# Side-chain replacements in a minibinder against an ABM domain-containing protein

Target, an ABM domain-containing protein from a Planctomycetota bacterium: MLVKVGFAVLYRWRLKPGREKSFVETWAKMTELIKEQCGGLGSRLHQLEDGTWAAYAQWPDRETWAAMQGRDSIDKIASAQMREAIEESFEPVLMVPVKDLLLFD

Starting minibinder, 91 residues: VAELSPRERARKFLRFLAELRELAEEMLEEALREGMSPEEAEREFRERAGEIRRRALEETDVGPGGGNLDMFYEAFVRAFLRRLEEARERQ

Predicted complex (target, then binder):
């Protein structure tokens, strides 16, 4: 049974120099909690060639994602630590999948 | 004090995003038309977007400190200023 991805978000950030390890650790903690408690379907974090960072996050639908955004954080300490590492947040790109050919069993 | 349903939380957050997006488009046109400096444009955008943020804090279940609303607010400010800079470089 495949879980249907109906919505995706591409986040991008510039991080403060020297805060990369803290960002990765707290991002991972938050991502696991989002999967466990908020209906998220996972995310992948990437470093771009220009030194900025991007995360592709997938969700069952826009409503599930937006409902998480409209509530208090599930881990306020980890969330605050993650944000403290960020120098600049770029506008997230919101996406609706049209065709999904990712490699899955 | 009653918590919002997931559907209502989603609706109010999506309204917040839509209002910021609409404001950014309106103010980009205004800033270009009036020749605003980057500092002037940022001040004006933050003032207007700040009202949108304040209402969103009142209408959603986001706790003190603003949470994800603040992240989106700051991202929209930076995106607005970047778009303004890019538009002027093309003139």
């Amino acid at each position: 049974m495949l879980v249907k991805v109906g919505f995706a978000v591409l986040y991008r950030w510039r991080l403060k120099p020297g805060r990369e390890k803290s960002f990765v650790e707290t991002w991972a903690k938050m991502t696991e909690l989002i999967k466990e408690q908020c209906g998220g379907l996972g995310s992948r974090l990437h470093q771009l060639e220009d030194g900025t960072w991007a995360a592709y996050a997938q969700w069952p639908d826009r409503e599930t994602w937006a409902a998480m955004q409209g509530r208090d954080s599930i881990d306020k300490i980890a969330s605050a630590q993650m944000r403290e590492a960020i120098e600049e947040s770029f506008e997230p790109v919101l996406m609706v999948p049209v065709k999904d050919l990712l490699l899955f069993d | 004090v009653a918590e919002l349903s997931p559907r209502e939380r989603a609706r109010k957050f999506l309204r917040f995003l839509a209002e910021l997006r609409e404001l950014a488009e309106e103010m980009l046109e205004e800033a270009l038309r009036e020749g605003m400096s980057p500092e002037e444009a940022e001040r004006e955008f933050r003032e207007r977007a700040g009202e949108i943020r304040r209402r969103a804090l009142e209408e959603t279940d986001v706790g003190p400190g603003g949470g994800n609303l603040d992240m989106f607010y700051e991202a929209f400010v930076r995106a607005f200023l970047r778009r303004l800079e890019e538009a002027r470089e093309r003139q």

Binder helix 1 lay along the target helix running from Arg62 to Gly70, and a binder loop passed target Arg71 and Asp72. Helix 3 reached target Tyr11 and the stretch from Glu88 to Pro92.

All structures and outcomes were computed, not measured, with binding judged from each variant's predicted interface. Each round began from the best design so far, called the template. Residues belong to the binder unless assigned to the target.

## Round 1: F13Q + L17W

Predicted affinity fell sharply, and no reliable pose emerged. Both original helix 1 residues had rested against target Trp65. A polar glutamine and a bulky tryptophan may have spoiled that hydrophobic fit, though their effects were not separated.

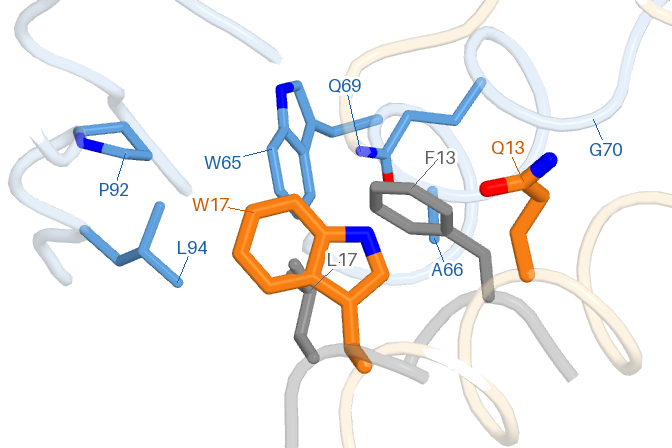
F13Q + L17W near target Trp65 and Ala66, with old side chains gray, new ones orange and target residues blue. The close-ups each come from a single predicted structure, whose polar contacts are dashed; the description keeps to bonds found in a majority of the models.

## Round 2: G63E

The model indicated a stronger interface, and this variant became the template. Loop residue Gly63 had only grazed target Asp72. Glu63 made a backbone hydrogen bond to it and a salt bridge to target Lys76, which apparently outweighed bringing two acids close together.

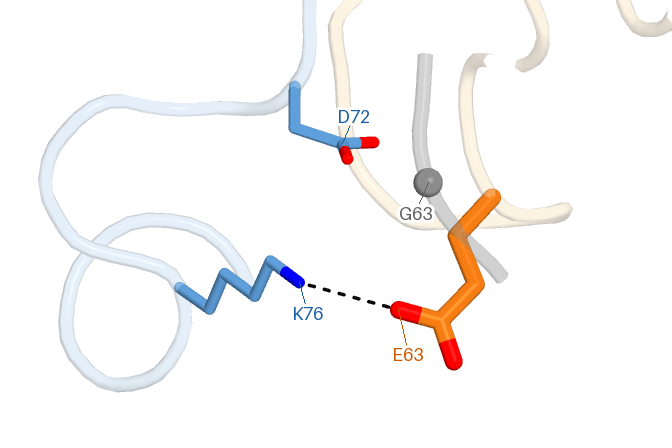
G63E beside target Asp72 and Lys76.

## Round 3: R9Y + D61G

Computed binding worsened greatly, so the template stayed. Arg9 in helix 1 had hydrogen-bonded to the backbone of target Gly70 and leaned on target Arg71; tyrosine did neither. The loop also lost its bond to target Asp72, perhaps because Gly61 made it more flexible.

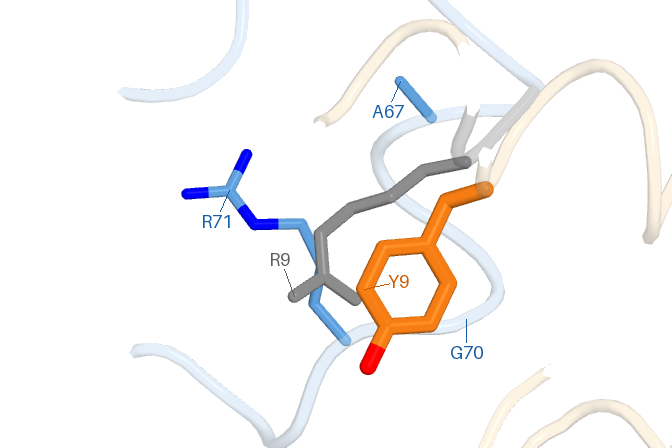
R9Y beside target Ala67, Gly70 and Arg71.

## Round 4: T60L + E74D

This variant was the stronger predicted binder and was carried forward. Leu60 in helix 2 settled against target Gly70, which threonine had scarcely reached. Position 74 in helix 3 made no stable contact before or after, so added packing was a plausible but unproven explanation.

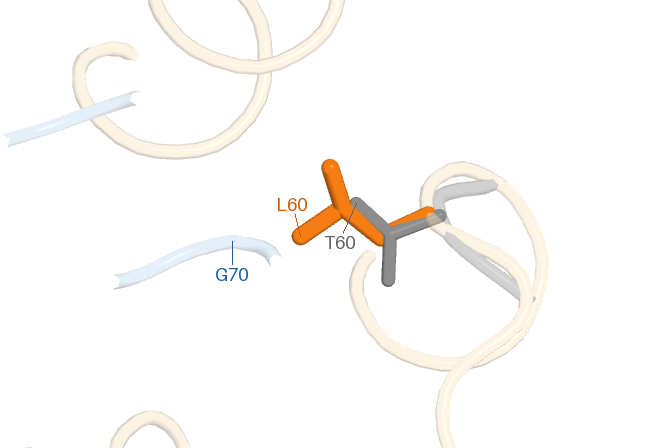
T60L beside target Gly70.

## Round 5: A10L + V62Y

These replacements were predicted to make binding far less potent and were dropped. Ala10 had sat against target Glu63, Ala66 and Ala67, and loop residue Val62 against target Arg71 and Asp72. Larger side chains may not have fitted, but there was no dependable pose to inspect.

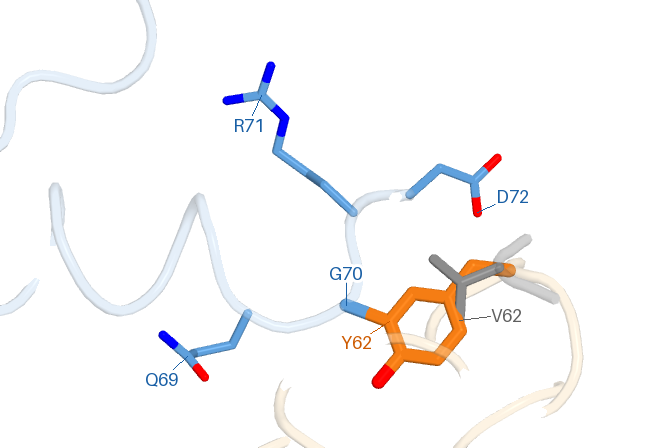
V62Y near target Arg71 and Asp72.

## Round 6: L14E + L60T + M71A

Modelled affinity stayed about level, and the template was retained. In helix 1, Glu14 exchanged packing against target Arg62 for a salt bridge. Thr60 loosened contact with target Gly70, and Ala71 in helix 3 no longer reached target Tyr11. These changes may have cancelled, or each may have mattered little.

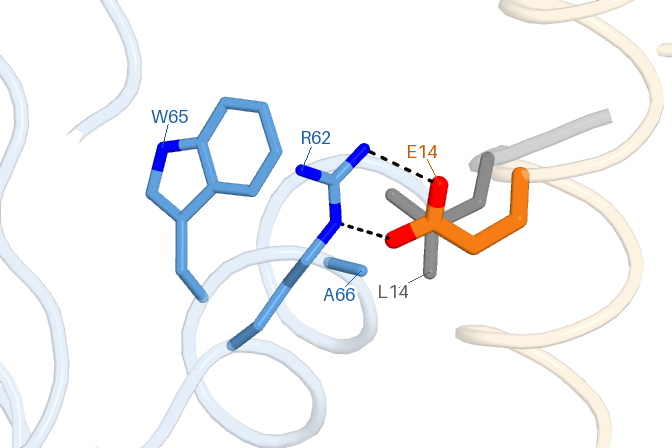
L14E near target Arg62, Trp65 and Ala66.

## Round 7: V62T + E63K + M71K

The model gave a much weaker interface and could not place the binder reliably, so the set was discarded. Val62 and Glu63 had held the target loop at Asp72, while Met71 met target Tyr11. Lysines may have been unwelcome near target Lys76 and Arg83, which are also positive.

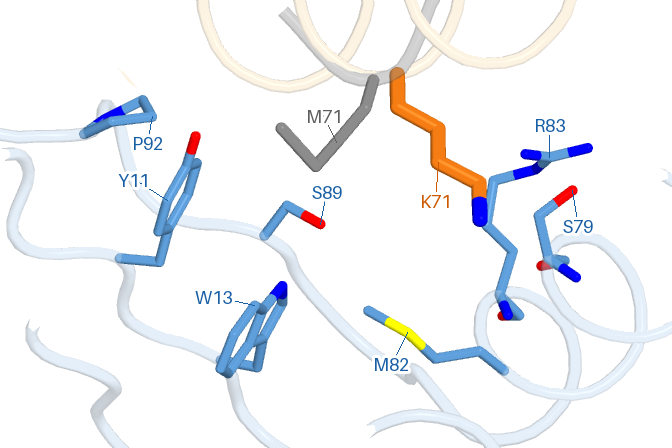
M71K, laid onto the earlier design's pose, near target Tyr11, Met82 and Arg83.

## Round 8: A10G + M71F + R82H

Binding worsened in the prediction, leaving the template in place. Gly10 gave up most of alanine's packing on the target helix. His82 in helix 3 lost arginine's salt bridge to target Glu88 and its contact with target Phe90. Phe71 still met target Tyr11, making the other two replacements likelier causes.

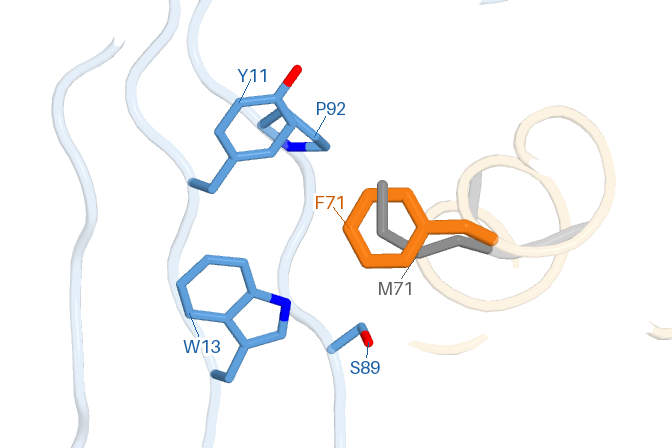
M71F near target Tyr11 and Trp13.

## Round 9: A75F + F76K

The variant was modelled as neither clearly stronger nor weaker and was not kept. On helix 3, Phe75 spread across target Ser89 to Pro92, and Lys76 paired with target Glu91. Losses elsewhere, including the salt bridge from Arg82 to target Glu88, may have offset those gains.

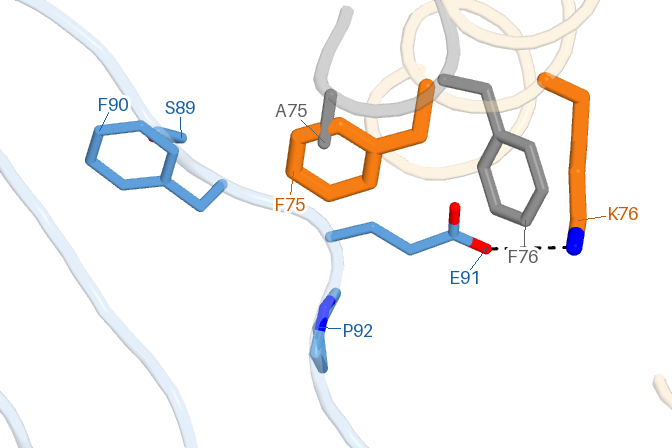
A75F + F76K along target Ser89 to Pro92.

## Round 10: D61N

The binder was expected to be about equally potent, and the template stood. Aspartate and asparagine both merely brushed target Asp72, suggesting that the charge at this loop position contributed little.

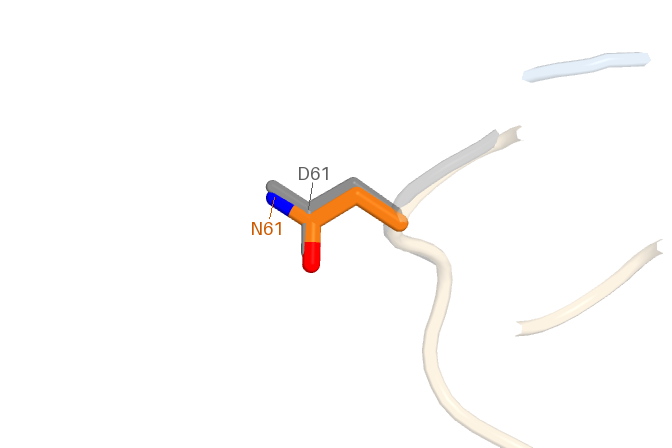
D61N, with no target residue close enough to draw.

## Round 11: M71F + R78S + A79T

Predicted affinity rose, and all three helix 3 replacements entered the template. Where Met71 had touched target Tyr11, Phe71 nestled among target Ser79, Met82, Arg83 and Ile86. Thr79 added a hydrogen bond to the backbone of target Glu91, while Ser78 largely withdrew from target Glu88. The aromatic packing and the new bond could each have helped, but neither was isolated.

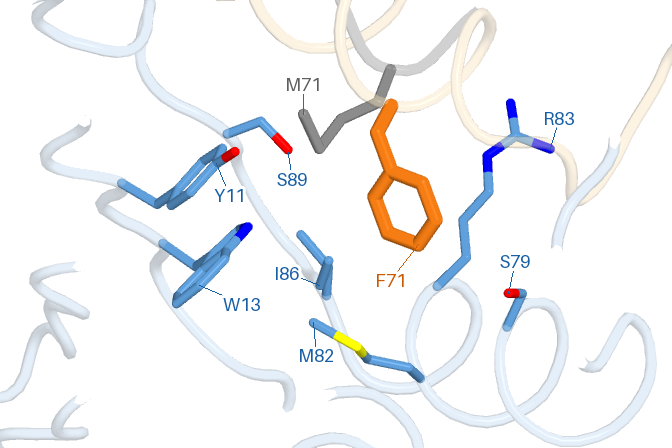
M71F among target Ser79, Met82, Arg83 and Ile86.

## Round 12: L14E

According to the model, the interface remained about as strong, and Leu14 was retained. Glutamate again formed a salt bridge with target Arg62 while still touching target Ala66. Charge pairing and hydrophobic packing seemed interchangeable here.

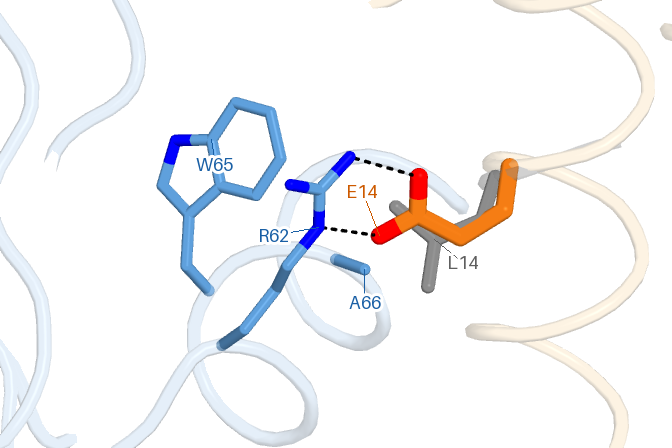
L14E beside target Arg62 and Ala66.

## Round 13: R21Y + N68D

Computed binding deteriorated severely, and the pair was rejected. Tyr21 in helix 1 traded a salt bridge with target Glu91 for a hydrogen bond. Asn68 in helix 3 had bonded to the backbone of target Met68 and Arg71, whereas aspartate bonded to target Gln69 instead. Unlike asparagine, a charged aspartate side chain cannot donate hydrogen bonds to backbone carbonyls, a possible source of the loss.

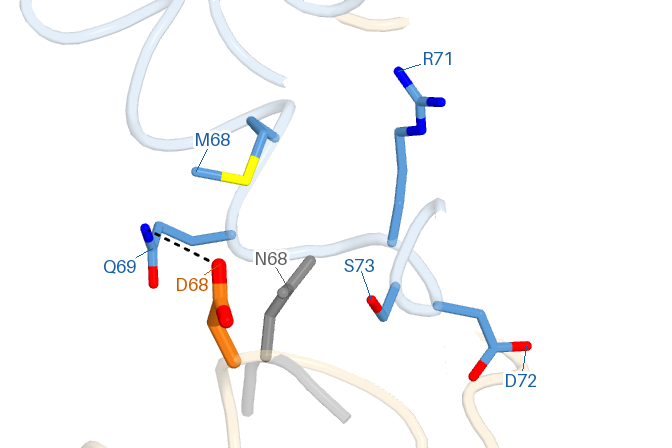
N68D near target Met68, Gln69 and Arg71.

## Round 14: R21E + F76Y

This variant was predicted to bind about as well as the template, which stayed. Glu21 replaced the salt bridge to target Glu91 with a like-charge approach, while Tyr76 hydrogen-bonded to that same residue. Unless tyrosine compensated, the bridge was dispensable, pointing toward N68D as the trouble in round 13.

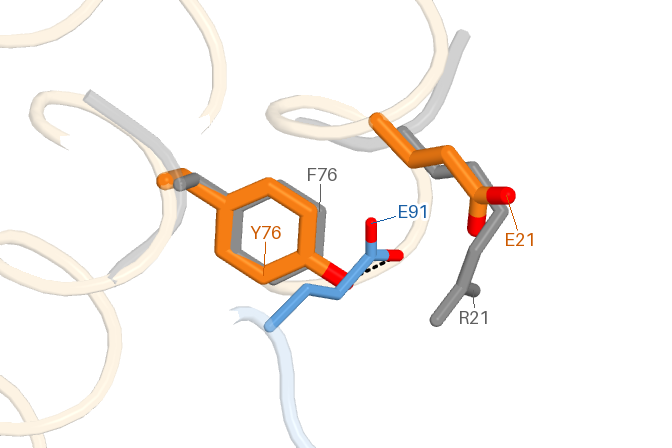
R21E + F76Y around target Glu91.

## Round 15: R9F + L14H

The pair rendered the binder far less potent in the model and was set aside. Phe9 lacked arginine's hydrogen bond to the backbone of target Gly70, and Ala10 lost contact with target Ala66 and Ala67. A new bond from His14 to the backbone of target Arg62 apparently could not compensate.

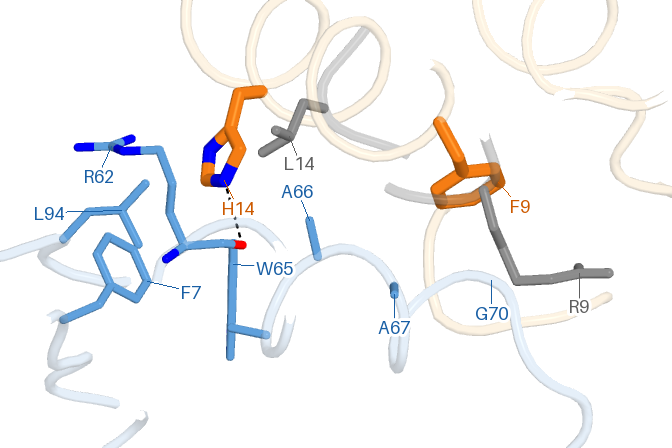
R9F + L14H along target Arg62, Trp65, Ala66 and Gly70.

## Round 16: R9E + E63Q + R82K

Computed affinity fell steeply, and none of the three was kept. Glu9 gained a salt bridge to target Arg71 but lost the bond to target Gly70. Lys82 kept none of arginine's contacts with target Glu88, Ser89 and Phe90, despite sharing its charge. Gln63 preserved its backbone bond, so the lost arginines were the likelier causes.

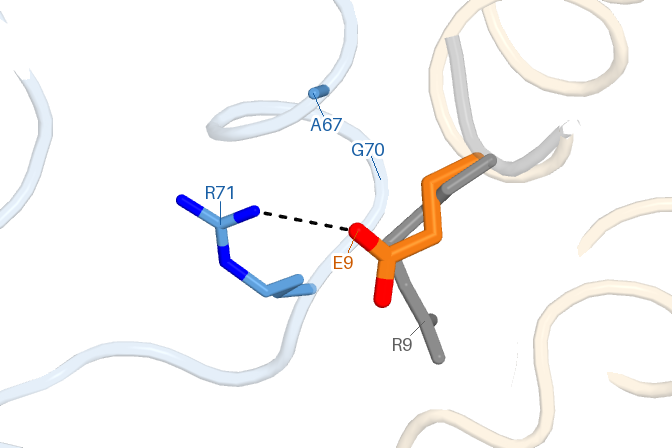
R9E beside target Gly70 and Arg71.

## Round 17: F13I + D74P

The model showed a weakened interface, and the template was unchanged. Ile13 did not reach target Trp65, and Phe72 lost contact with that ring too. Pro74 removed a salt bridge that Asp74 had by then formed with target Arg83, and may also have strained helix 3.

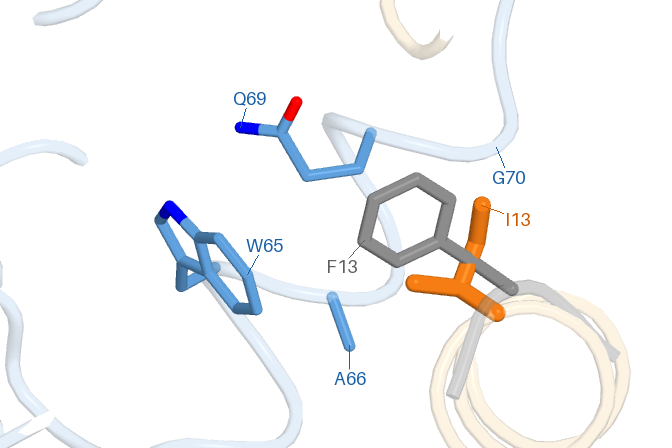
F13I near target Trp65, Ala66 and Gln69.

## Round 18: G50D + F71M

Built from the template, this variant was a comparable predicted binder and was not adopted. Position 50 in helix 2 had no lasting target contact either way. Met71 kept only target Arg83 of phenylalanine's partners, which cast doubt on the ring alone explaining round 11.

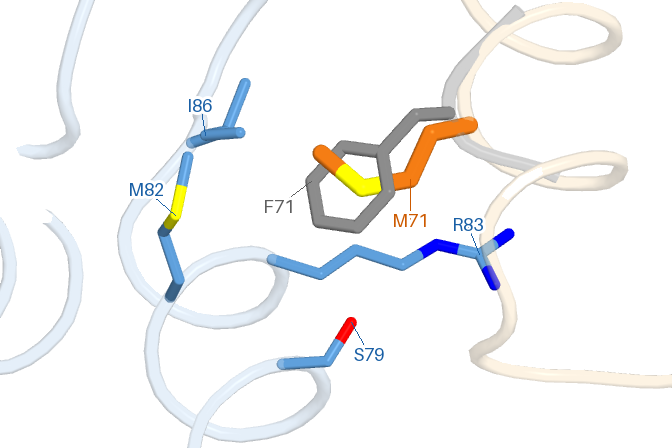
F71M near target Met82, Arg83 and Ile86.

## Round 19: E63Q

Expected binding potency was essentially unchanged, and Glu63 stayed. Both residues made the backbone hydrogen bond to target Asp72. Negative charge therefore seemed unnecessary here, and the gain in round 2 may have owed more to a better-positioned loop backbone.

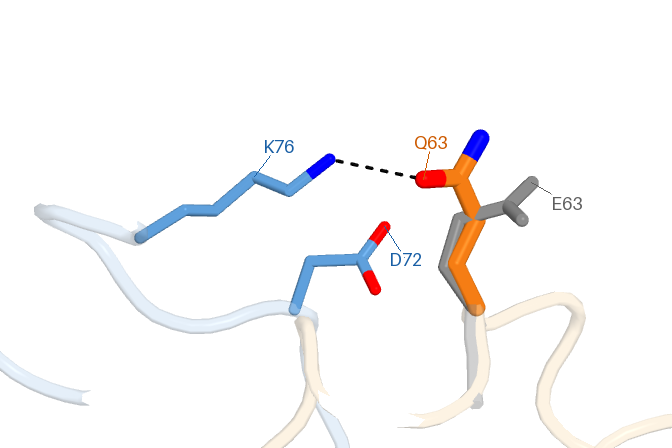
E63Q beside target Asp72 and Lys76.

## The best design

The round 11 template, G63E + T60L + E74D + M71F + R78S + A79T, was best overall. It was predicted to bind far better than the start, with a confidently modelled interface.

Final sequence: VAELSPRERARKFLRFLAELRELAEEMLEEALREGMSPEEAEREFRERAGEIRRRALEELDVEPGGGNLDFFYDAFVSTFLRRLEEARERQ

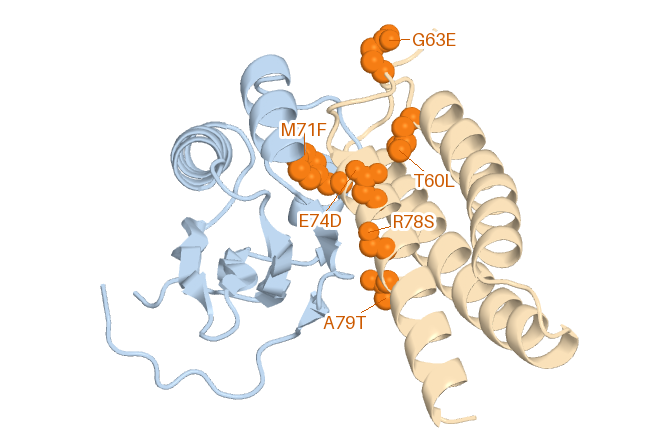
The final complex, with the target pale blue, the binder pale orange and side chains that differ from the start as orange spheres.

## What this target wants from a binder

Along the target helix, the predictions favored Arg9 bonding to the backbone of target Gly70, a small Ala10, and Phe13 and Leu17 covering target Trp65 together with Phe72. Position 14 accepted leucine or glutamate. Around the binder loop, they favored Leu60, Val62, and glutamate or glutamine at 63.

On helix 3, the preferred design used Asn68 and Thr79 to hydrogen-bond to the target backbone, Asp74 to pair with target Arg83, and Arg82 to grip the target strand at Glu88. Position 71 accepted either phenylalanine or methionine.

The predictions disfavored variants that replaced Arg9 or Arg82, resized Ala10, removed the ring at 13, put aspartate at 68 or proline at 74, or brought lysines to 63 and 71. All of those changes came in combinations, so their individual costs remained inferences. New salt bridges often brought no predicted gain, whereas backbone hydrogen bonds and close packing appeared most worth preserving.